The target is a MerR HTH family regulatory protein from Gemmiger formicilis.

Target sequence: MPEDMKKLFQITEAARACSLSRSTLLRLEEKGLLTPAYTAPDSGRRYYDNHNVARIIQIEKLKAMGLC

Starting minibinder: SEEERERAREKRILHRVMGVLHAEFRRAGVGDDERADIVSKIAPLIADFAVRQGLSPEDAGRVARELARALLRERPASLAEAVRFIRRELRRRA

Predicted complex (target, then binder):
């Protein structure tokens, strides 16, 4: 099993894991910088995996360095 | 590449499992919040099983449907009990 399929986070859990707000995650998605591992079609509820969390952290690191 | 094909298969399996679990629990009247909590915990377990067993996305969906229905019949008293039930069922099927 790829490591990134071992755990799923709902948006509040993912935001907490990254020390960010839910709004920030939604803006990253709107900008095309983040795609949740799954989005439920009936409710729109987003699920994030470990790959998503790693990607968010990478983006925030690059922003702090002034690179994006 | 072979690695890219395998990752694509794993994504298809996860998507199929998630879709089936949501549909089954919604049909059974499980509310949105409870459904999200259950699915977030058991879908990775089922998807991991399906990948390790070499199942197609279609067969992974069939397993997910069977497990969802078994869980609904079991009527566990807590999320922790639901997860333990699913782990036990997956071990039996391995």
């Amino acid at each position: 099993m790829p490591e990134d399929m071992k755990k799923l986070f709902q948006i509040t859990e993912a935001a907490r894991a990254c020390s960010l707000s839910r709004s920030t995650l939604l803006r990253l998605e709107e900008k095309g910088l983040l795609t949740p591992a799954y989005t439920a079609p009936d409710s729109g509820r987003r699920y994030y995996d470990n790959h998503n969390v790693a990607r968010i952290i990478q983006i925030e690191k690059l922003k702090a360095m002034g690179l994006c | 590449s072979e690695e890219e094909r395998e990752r694509a298969r794993e994504k298809r399996i996860l998507h199929r499992v998630m879709g089936v679990l949501h549909a089954e629990f919604r049909r059974a009247g499980v509310g949105d919040d409870e459904r999200a909590d259950i699915v977030s915990k058991i879908a990775p377990l089922i998807a991991d099983f399906a990948v390790r067993q070499g199942l197609s996305p279609e067969d992974a969906g069939r397993v997910a449907r069977e497990l969802a229905r078994a869980l609904l019949r079991e009527r566990p008293a807590s999320l922790a009990e639901a997860v333990r039930f699913i782990r036990r069922e997956l071990r039996r099927r391995a």

All structures and effects on binding here are computed, not measured, and reflect how a structure prediction model judges the interface.

Problem: The starting design is the first incumbent. What happens with mutations E10D and L14F in its first helix?

Solution: Computed binding holds level, so neither is kept. The binder's Asp10 reaches target Pro2, and Phe14 lies against target Met5, Leu8, Ala37 and Tyr38, where Leu14 only grazed Ala37. Elsewhere, binder Asp32 gains a hydrogen bond to target Ser43, while binder Pro44 loses target Lys7. More contact need not mean a better prediction.

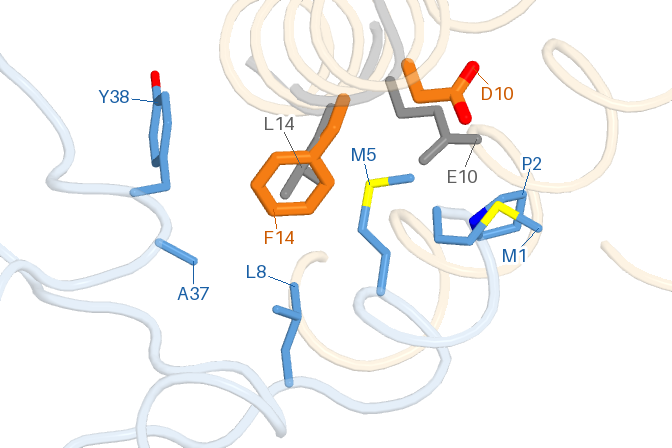
L14F and E10D near target Pro2, Met5, Leu8, Ala37 and Tyr38, with old side chains gray, new ones orange and target residues blue. Here and below, any dashes link polar atoms that lie close in one sampled model; the text counts only contacts that most of the models share.

Problem: How does R26W, later in that helix, fare?

Solution: It brings a large predicted loss. The binder's Arg26 forms a salt bridge with Asp42 in a target loop. Tryptophan cannot pair with that charge, which may be why the candidate has no reliable placement.

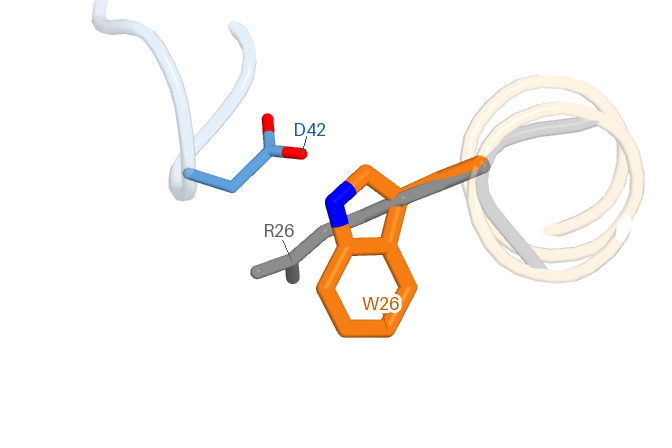
R26W overlaid on the incumbent's pose, beside target Asp42.

Problem: What does M18A do?

Solution: Computed binding goes down sharply. Met18, in the binder's first helix, nestles against target Leu8, Tyr38 and Tyr47. Alanine is probably too short to cover this hydrophobic patch.

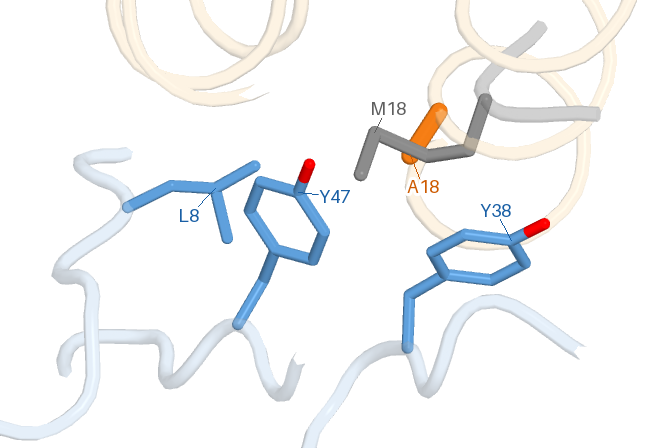
M18A with target Leu8, Tyr38 and Tyr47.

Problem: And E10L?

Solution: It scores far below the incumbent, and its docking is uncertain. The binder's Glu10 has no stable target partner here, so the contacts do not explain the loss.

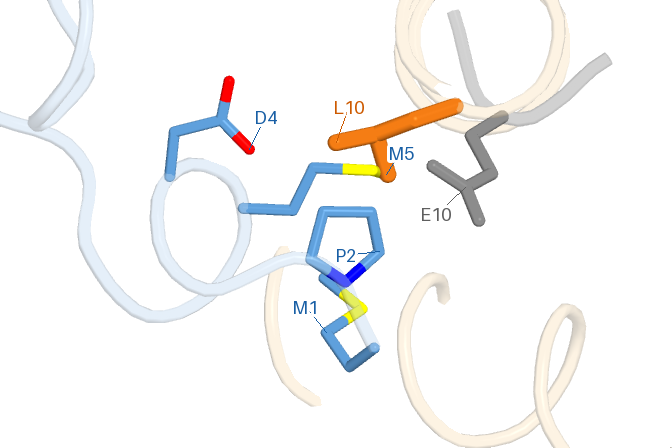
E10L overlaid on the incumbent's pose, near target Met1, Pro2, Asp4 and Met5.

Problem: What follows from R26P with P44F, one mutation in each of the first two helices?

Solution: The pair is predicted to impair binding severely. Proline removes the charge facing target Asp42 and may distort the helix. Phenylalanine might crowd target Lys6, Lys7 and Leu8, where the binder's compact Pro44 rests. Either could be responsible.

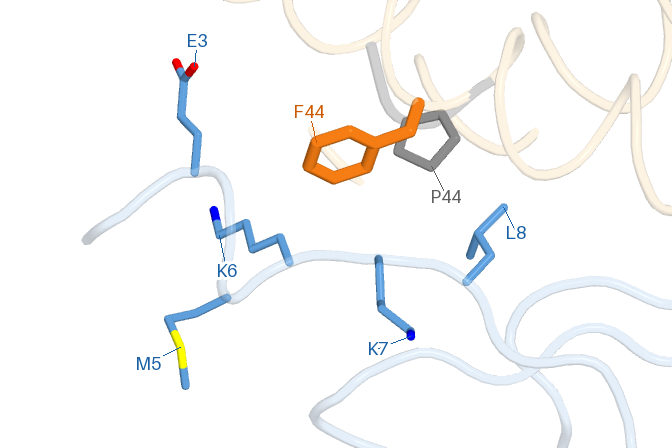
P44F near target Lys6, Lys7 and Leu8.

Problem: How do H15S and A36N compare with the incumbent?

Solution: They score far below it. The binder's His15 hydrogen-bonds to the backbone of target Ala37 and leans on Tyr38, a reach serine probably lacks. Binder Ala36, in the second helix, sits against target Arg45 and Tyr47, where asparagine may be too big. Their effects cannot be separated.

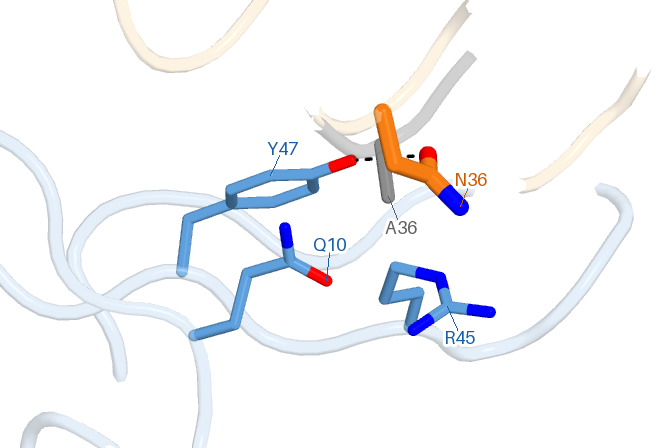
A36N with target Gln10, Arg45 and Tyr47.

Problem: What about L14E with R26I?

Solution: The result is a large predicted loss. Glutamate puts a charge where the binder's Leu14 brushed target Ala37, and isoleucine gives up the salt bridge to target Asp42. That bridge is a plausible cause, since every replacement of Arg26 has removed it, but this pair cannot prove it.

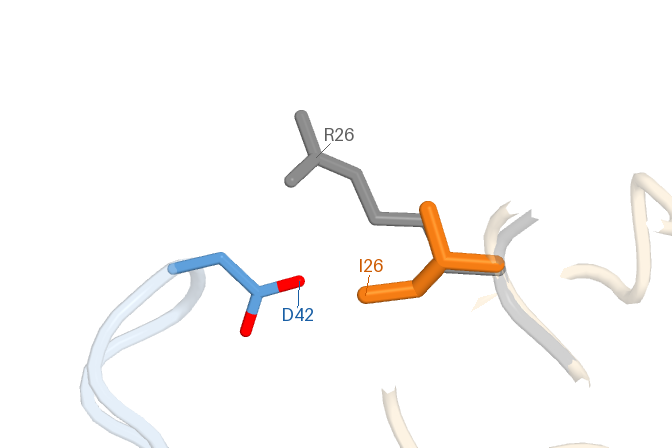
R26I overlaid on the incumbent's pose, beside target Asp42.

Problem: How does A36E perform alone?

Solution: Computed binding goes down steeply. Glutamate might seem a natural partner for target Arg45, yet no dependable arrangement emerges. The space that the binder's Ala36 fills against target Arg45 and Tyr47 likely admits only a small side chain.

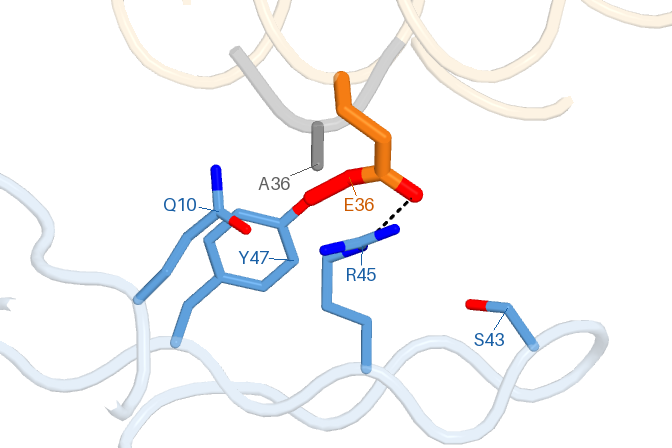
A36E among target Gln10, Ser43, Arg45 and Tyr47.

Problem: What is the effect of A36Y with P44Q?

Solution: This candidate scores far below the incumbent. Tyrosine brings a bulky ring to the same spot by target Arg45 and Tyr47, while flexible glutamine replaces the rigid proline against the target's Lys6 to Leu8 stretch. Crowding at position 36 would fit, though either mutation may contribute.

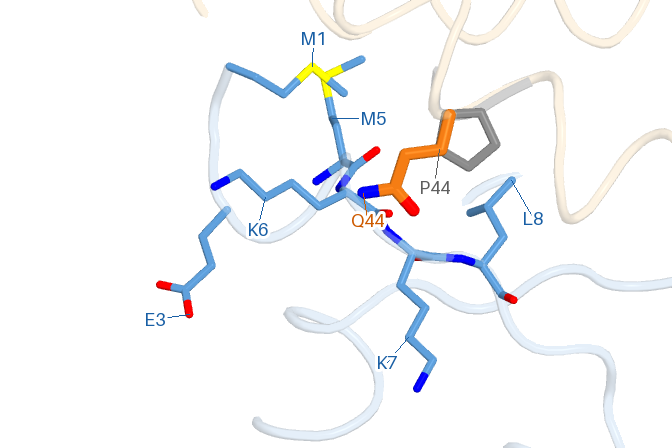
P44Q overlaid on the incumbent's pose, near target Lys6, Lys7 and Leu8.

Problem: What does D32F do, early in the second helix?

Solution: It is predicted to impair binding greatly. The binder's Asp32 only skims target Ser43 and Arg45, so direct contacts explain little. Perhaps a negative charge suits the nearby arginine, or the helix start, better than an aromatic ring does.

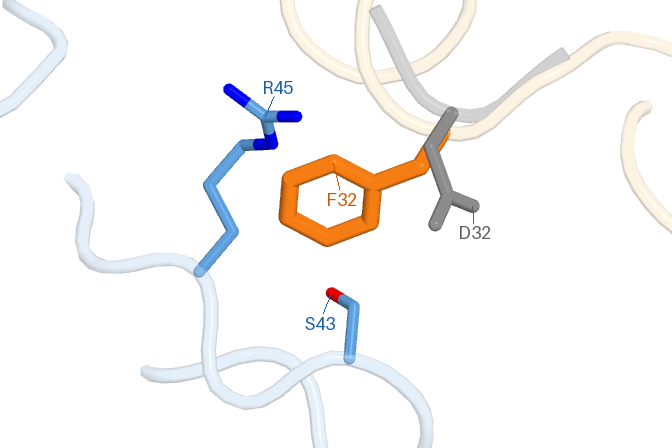
D32F overlaid on the incumbent's pose, beside target Ser43 and Arg45.

Problem: Where does M18L land?

Solution: It lands far below the incumbent in computed binding. Leucine is hydrophobic like methionine, but branched and shorter. Together with the alanine result, this suggests that target Leu8, Tyr38 and Tyr47 call for methionine's reach and flexibility.

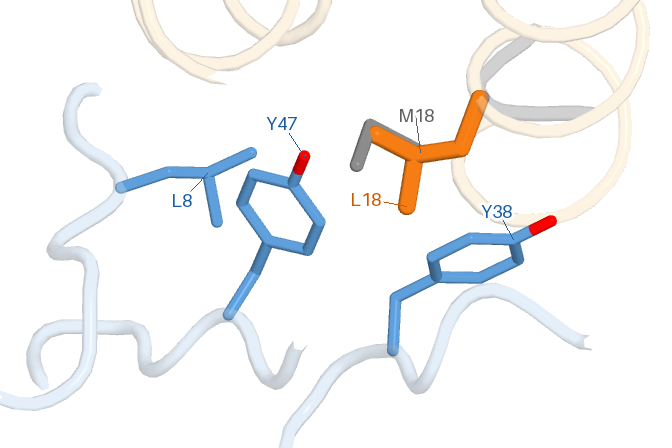
M18L overlaid on the incumbent's pose, with target Leu8, Tyr38 and Tyr47.

Problem: How about D48E, further along the second helix?

Solution: Predicted binding is essentially unchanged, and the incumbent stays. The charge is preserved, and neither side chain makes a lasting contact with the target.

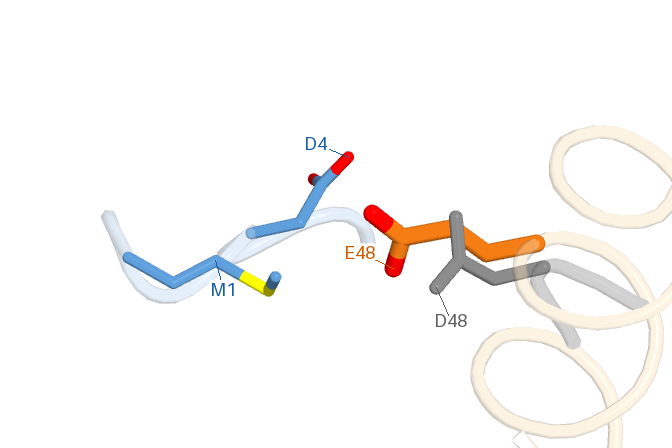
D48E near target Met1 and Asp4.

Problem: What comes of H22M with D37Y?

Solution: A large predicted loss follows. The binder's His22 lies against target Tyr47 and hydrogen-bonds to it, while binder Asp37 hydrogen-bonds to target Gln10. Both polar links are probably disrupted, but their shares of the loss are unknown.

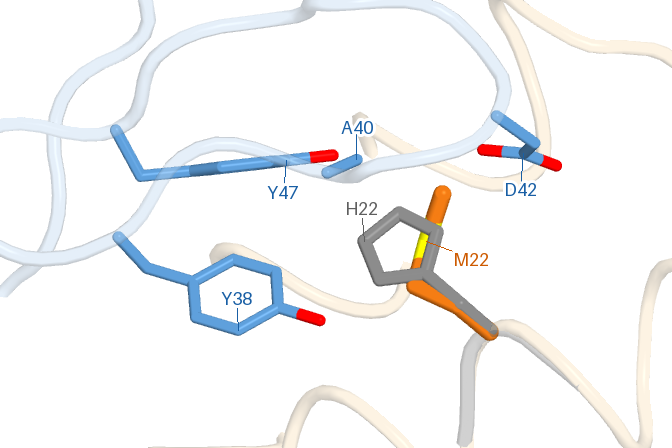
H22M overlaid on the incumbent's pose, near target Tyr38, Ala40, Asp42 and Tyr47.

Problem: What happens when M18L is paired with A36S?

Solution: Computed binding goes down heavily. Replacing the binder's Met18, against target Leu8, Tyr38 and Tyr47, already did this alone. The candidate therefore says little about serine beside target Arg45 and Tyr47.

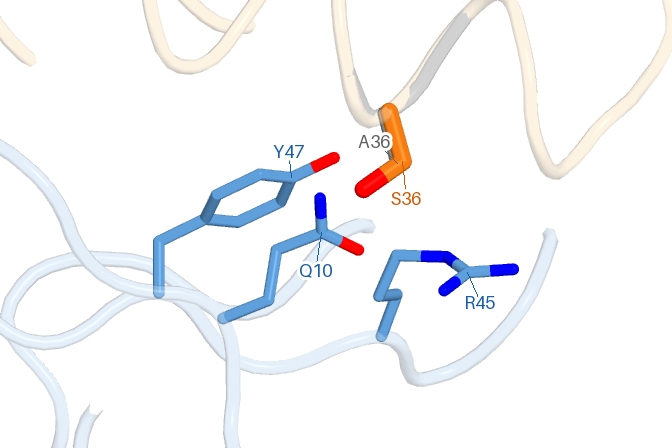
A36S overlaid on the incumbent's pose, with target Gln10, Arg45 and Tyr47.

Problem: How does G19D, in the first helix, fare?

Solution: It brings a predicted gain and becomes the incumbent. The binder's Gly19 scarcely met target Tyr38, whereas Asp19 rests against it and forms a hydrogen bond. Binder His22 now contacts Tyr38 too. A short carboxylate seems well suited to a tyrosine, whose hydroxyl can donate a hydrogen bond.

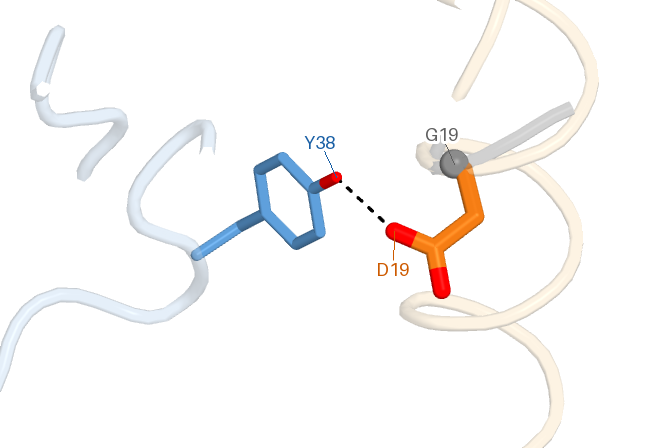
G19D beside target Tyr38.

Problem: With Asp19 carried forward, what does E10D do?

Solution: It scores about level with the incumbent and is not kept. The binder's Glu10 has no consistent partner and Asp10 only grazes target Met5, so little changes at the interface.

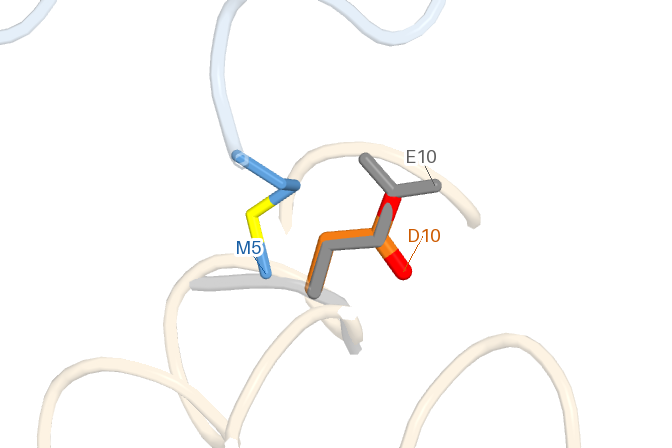
E10D near target Met5.

Problem: What about A36S with A47L, both in the second helix?

Solution: Computed binding goes up, and both join Asp19 in the new incumbent. The binder's Ser36 stays against target Arg45 and adds hydrogen bonds to Arg45 and Tyr47, apparently offering a hydroxyl without much bulk. Binder Leu47 reaches target Lys6, where alanine made no lasting contact, and binder Asp32 settles against Arg45. Neither mutation can be credited alone.

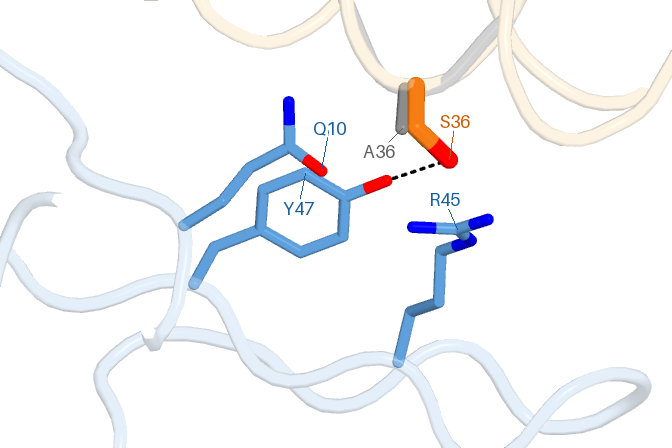
A36S with target Gln10, Arg45 and Tyr47.

Problem: What does E10D do in this background?

Solution: It is predicted to impair binding, and is dropped. In this incumbent, the binder's Glu10 forms a salt bridge with target Lys6. Aspartate, one carbon shorter, loses it. That likely explains why a previously neutral mutation now has a cost.

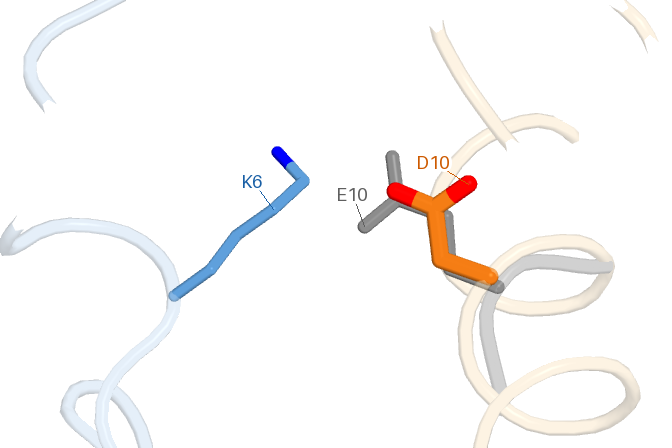
E10D beside target Lys6.

Problem: And E10D together with D48I?

Solution: The pair scores far below the incumbent. Binder Asp10 again misses target Lys6 and just brushes Met5. Binder Asp48 now lies against Lys6, and isoleucine keeps that contact without the charge. Since E10D alone costs less, the lysine may favor acidic neighbors at both positions.

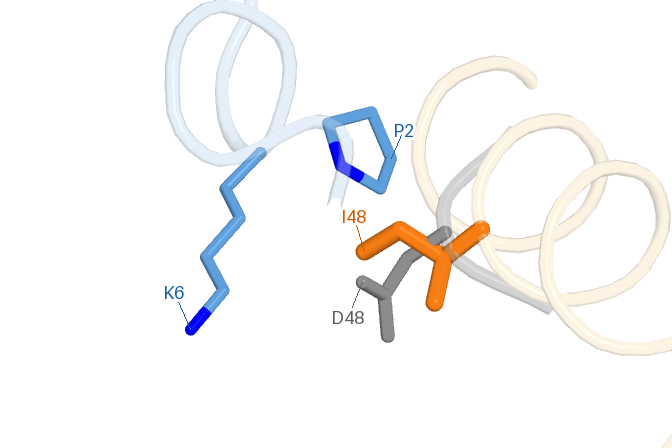
D48I near target Pro2 and Lys6.

The best design carries G19D, A36S and A47L. It scores far above the starting design, and its interface is predicted with confidence.

Final sequence: SEEERERAREKRILHRVMDVLHAEFRRAGVGDDERSDIVSKIAPLILDFAVRQGLSPEDAGRVARELARALLRERPASLAEAVRFIRRELRRRA

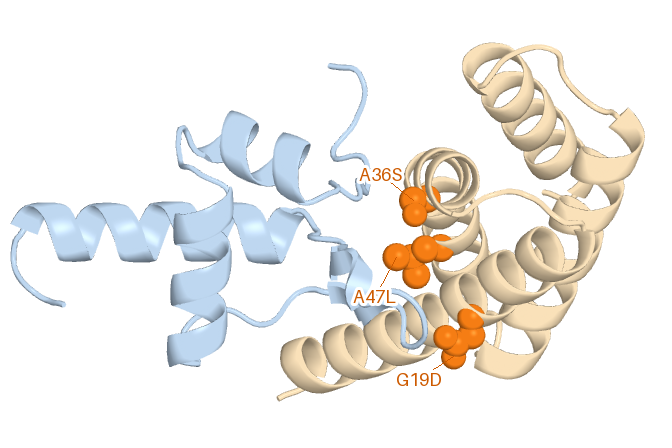
The final complex, with the target pale blue, the binder pale orange and the side chains that differ from the start as orange spheres.

The predictions favor a binder that covers target Leu8, Tyr38 and Tyr47 with Met18 and surrounds that patch with polar contacts. In the binder's first helix, His15 bonds to the backbone of target Ala37, Asp19 bonds to Tyr38, and His22 lies against both tyrosines. In the second, they favor a small residue at position 36, with serine bonding to target Arg45 and Tyr47. Binder Ser40 also meets Tyr47, and Asp37 bonds to target Gln10.

Charges are matched around this center. The binder's Arg26 and Arg35 pair with target Asp42, and its Asp32 and Asp33 with target Arg45. Target Lys6 takes a salt bridge from the binder's long Glu10, with binder Pro44, Leu47 and Asp48 close against it. The predictions disfavor shortening or branching Met18, removing the charge at 26 or 32, placing anything much larger than serine at 36, and shortening Glu10 once it reaches Lys6.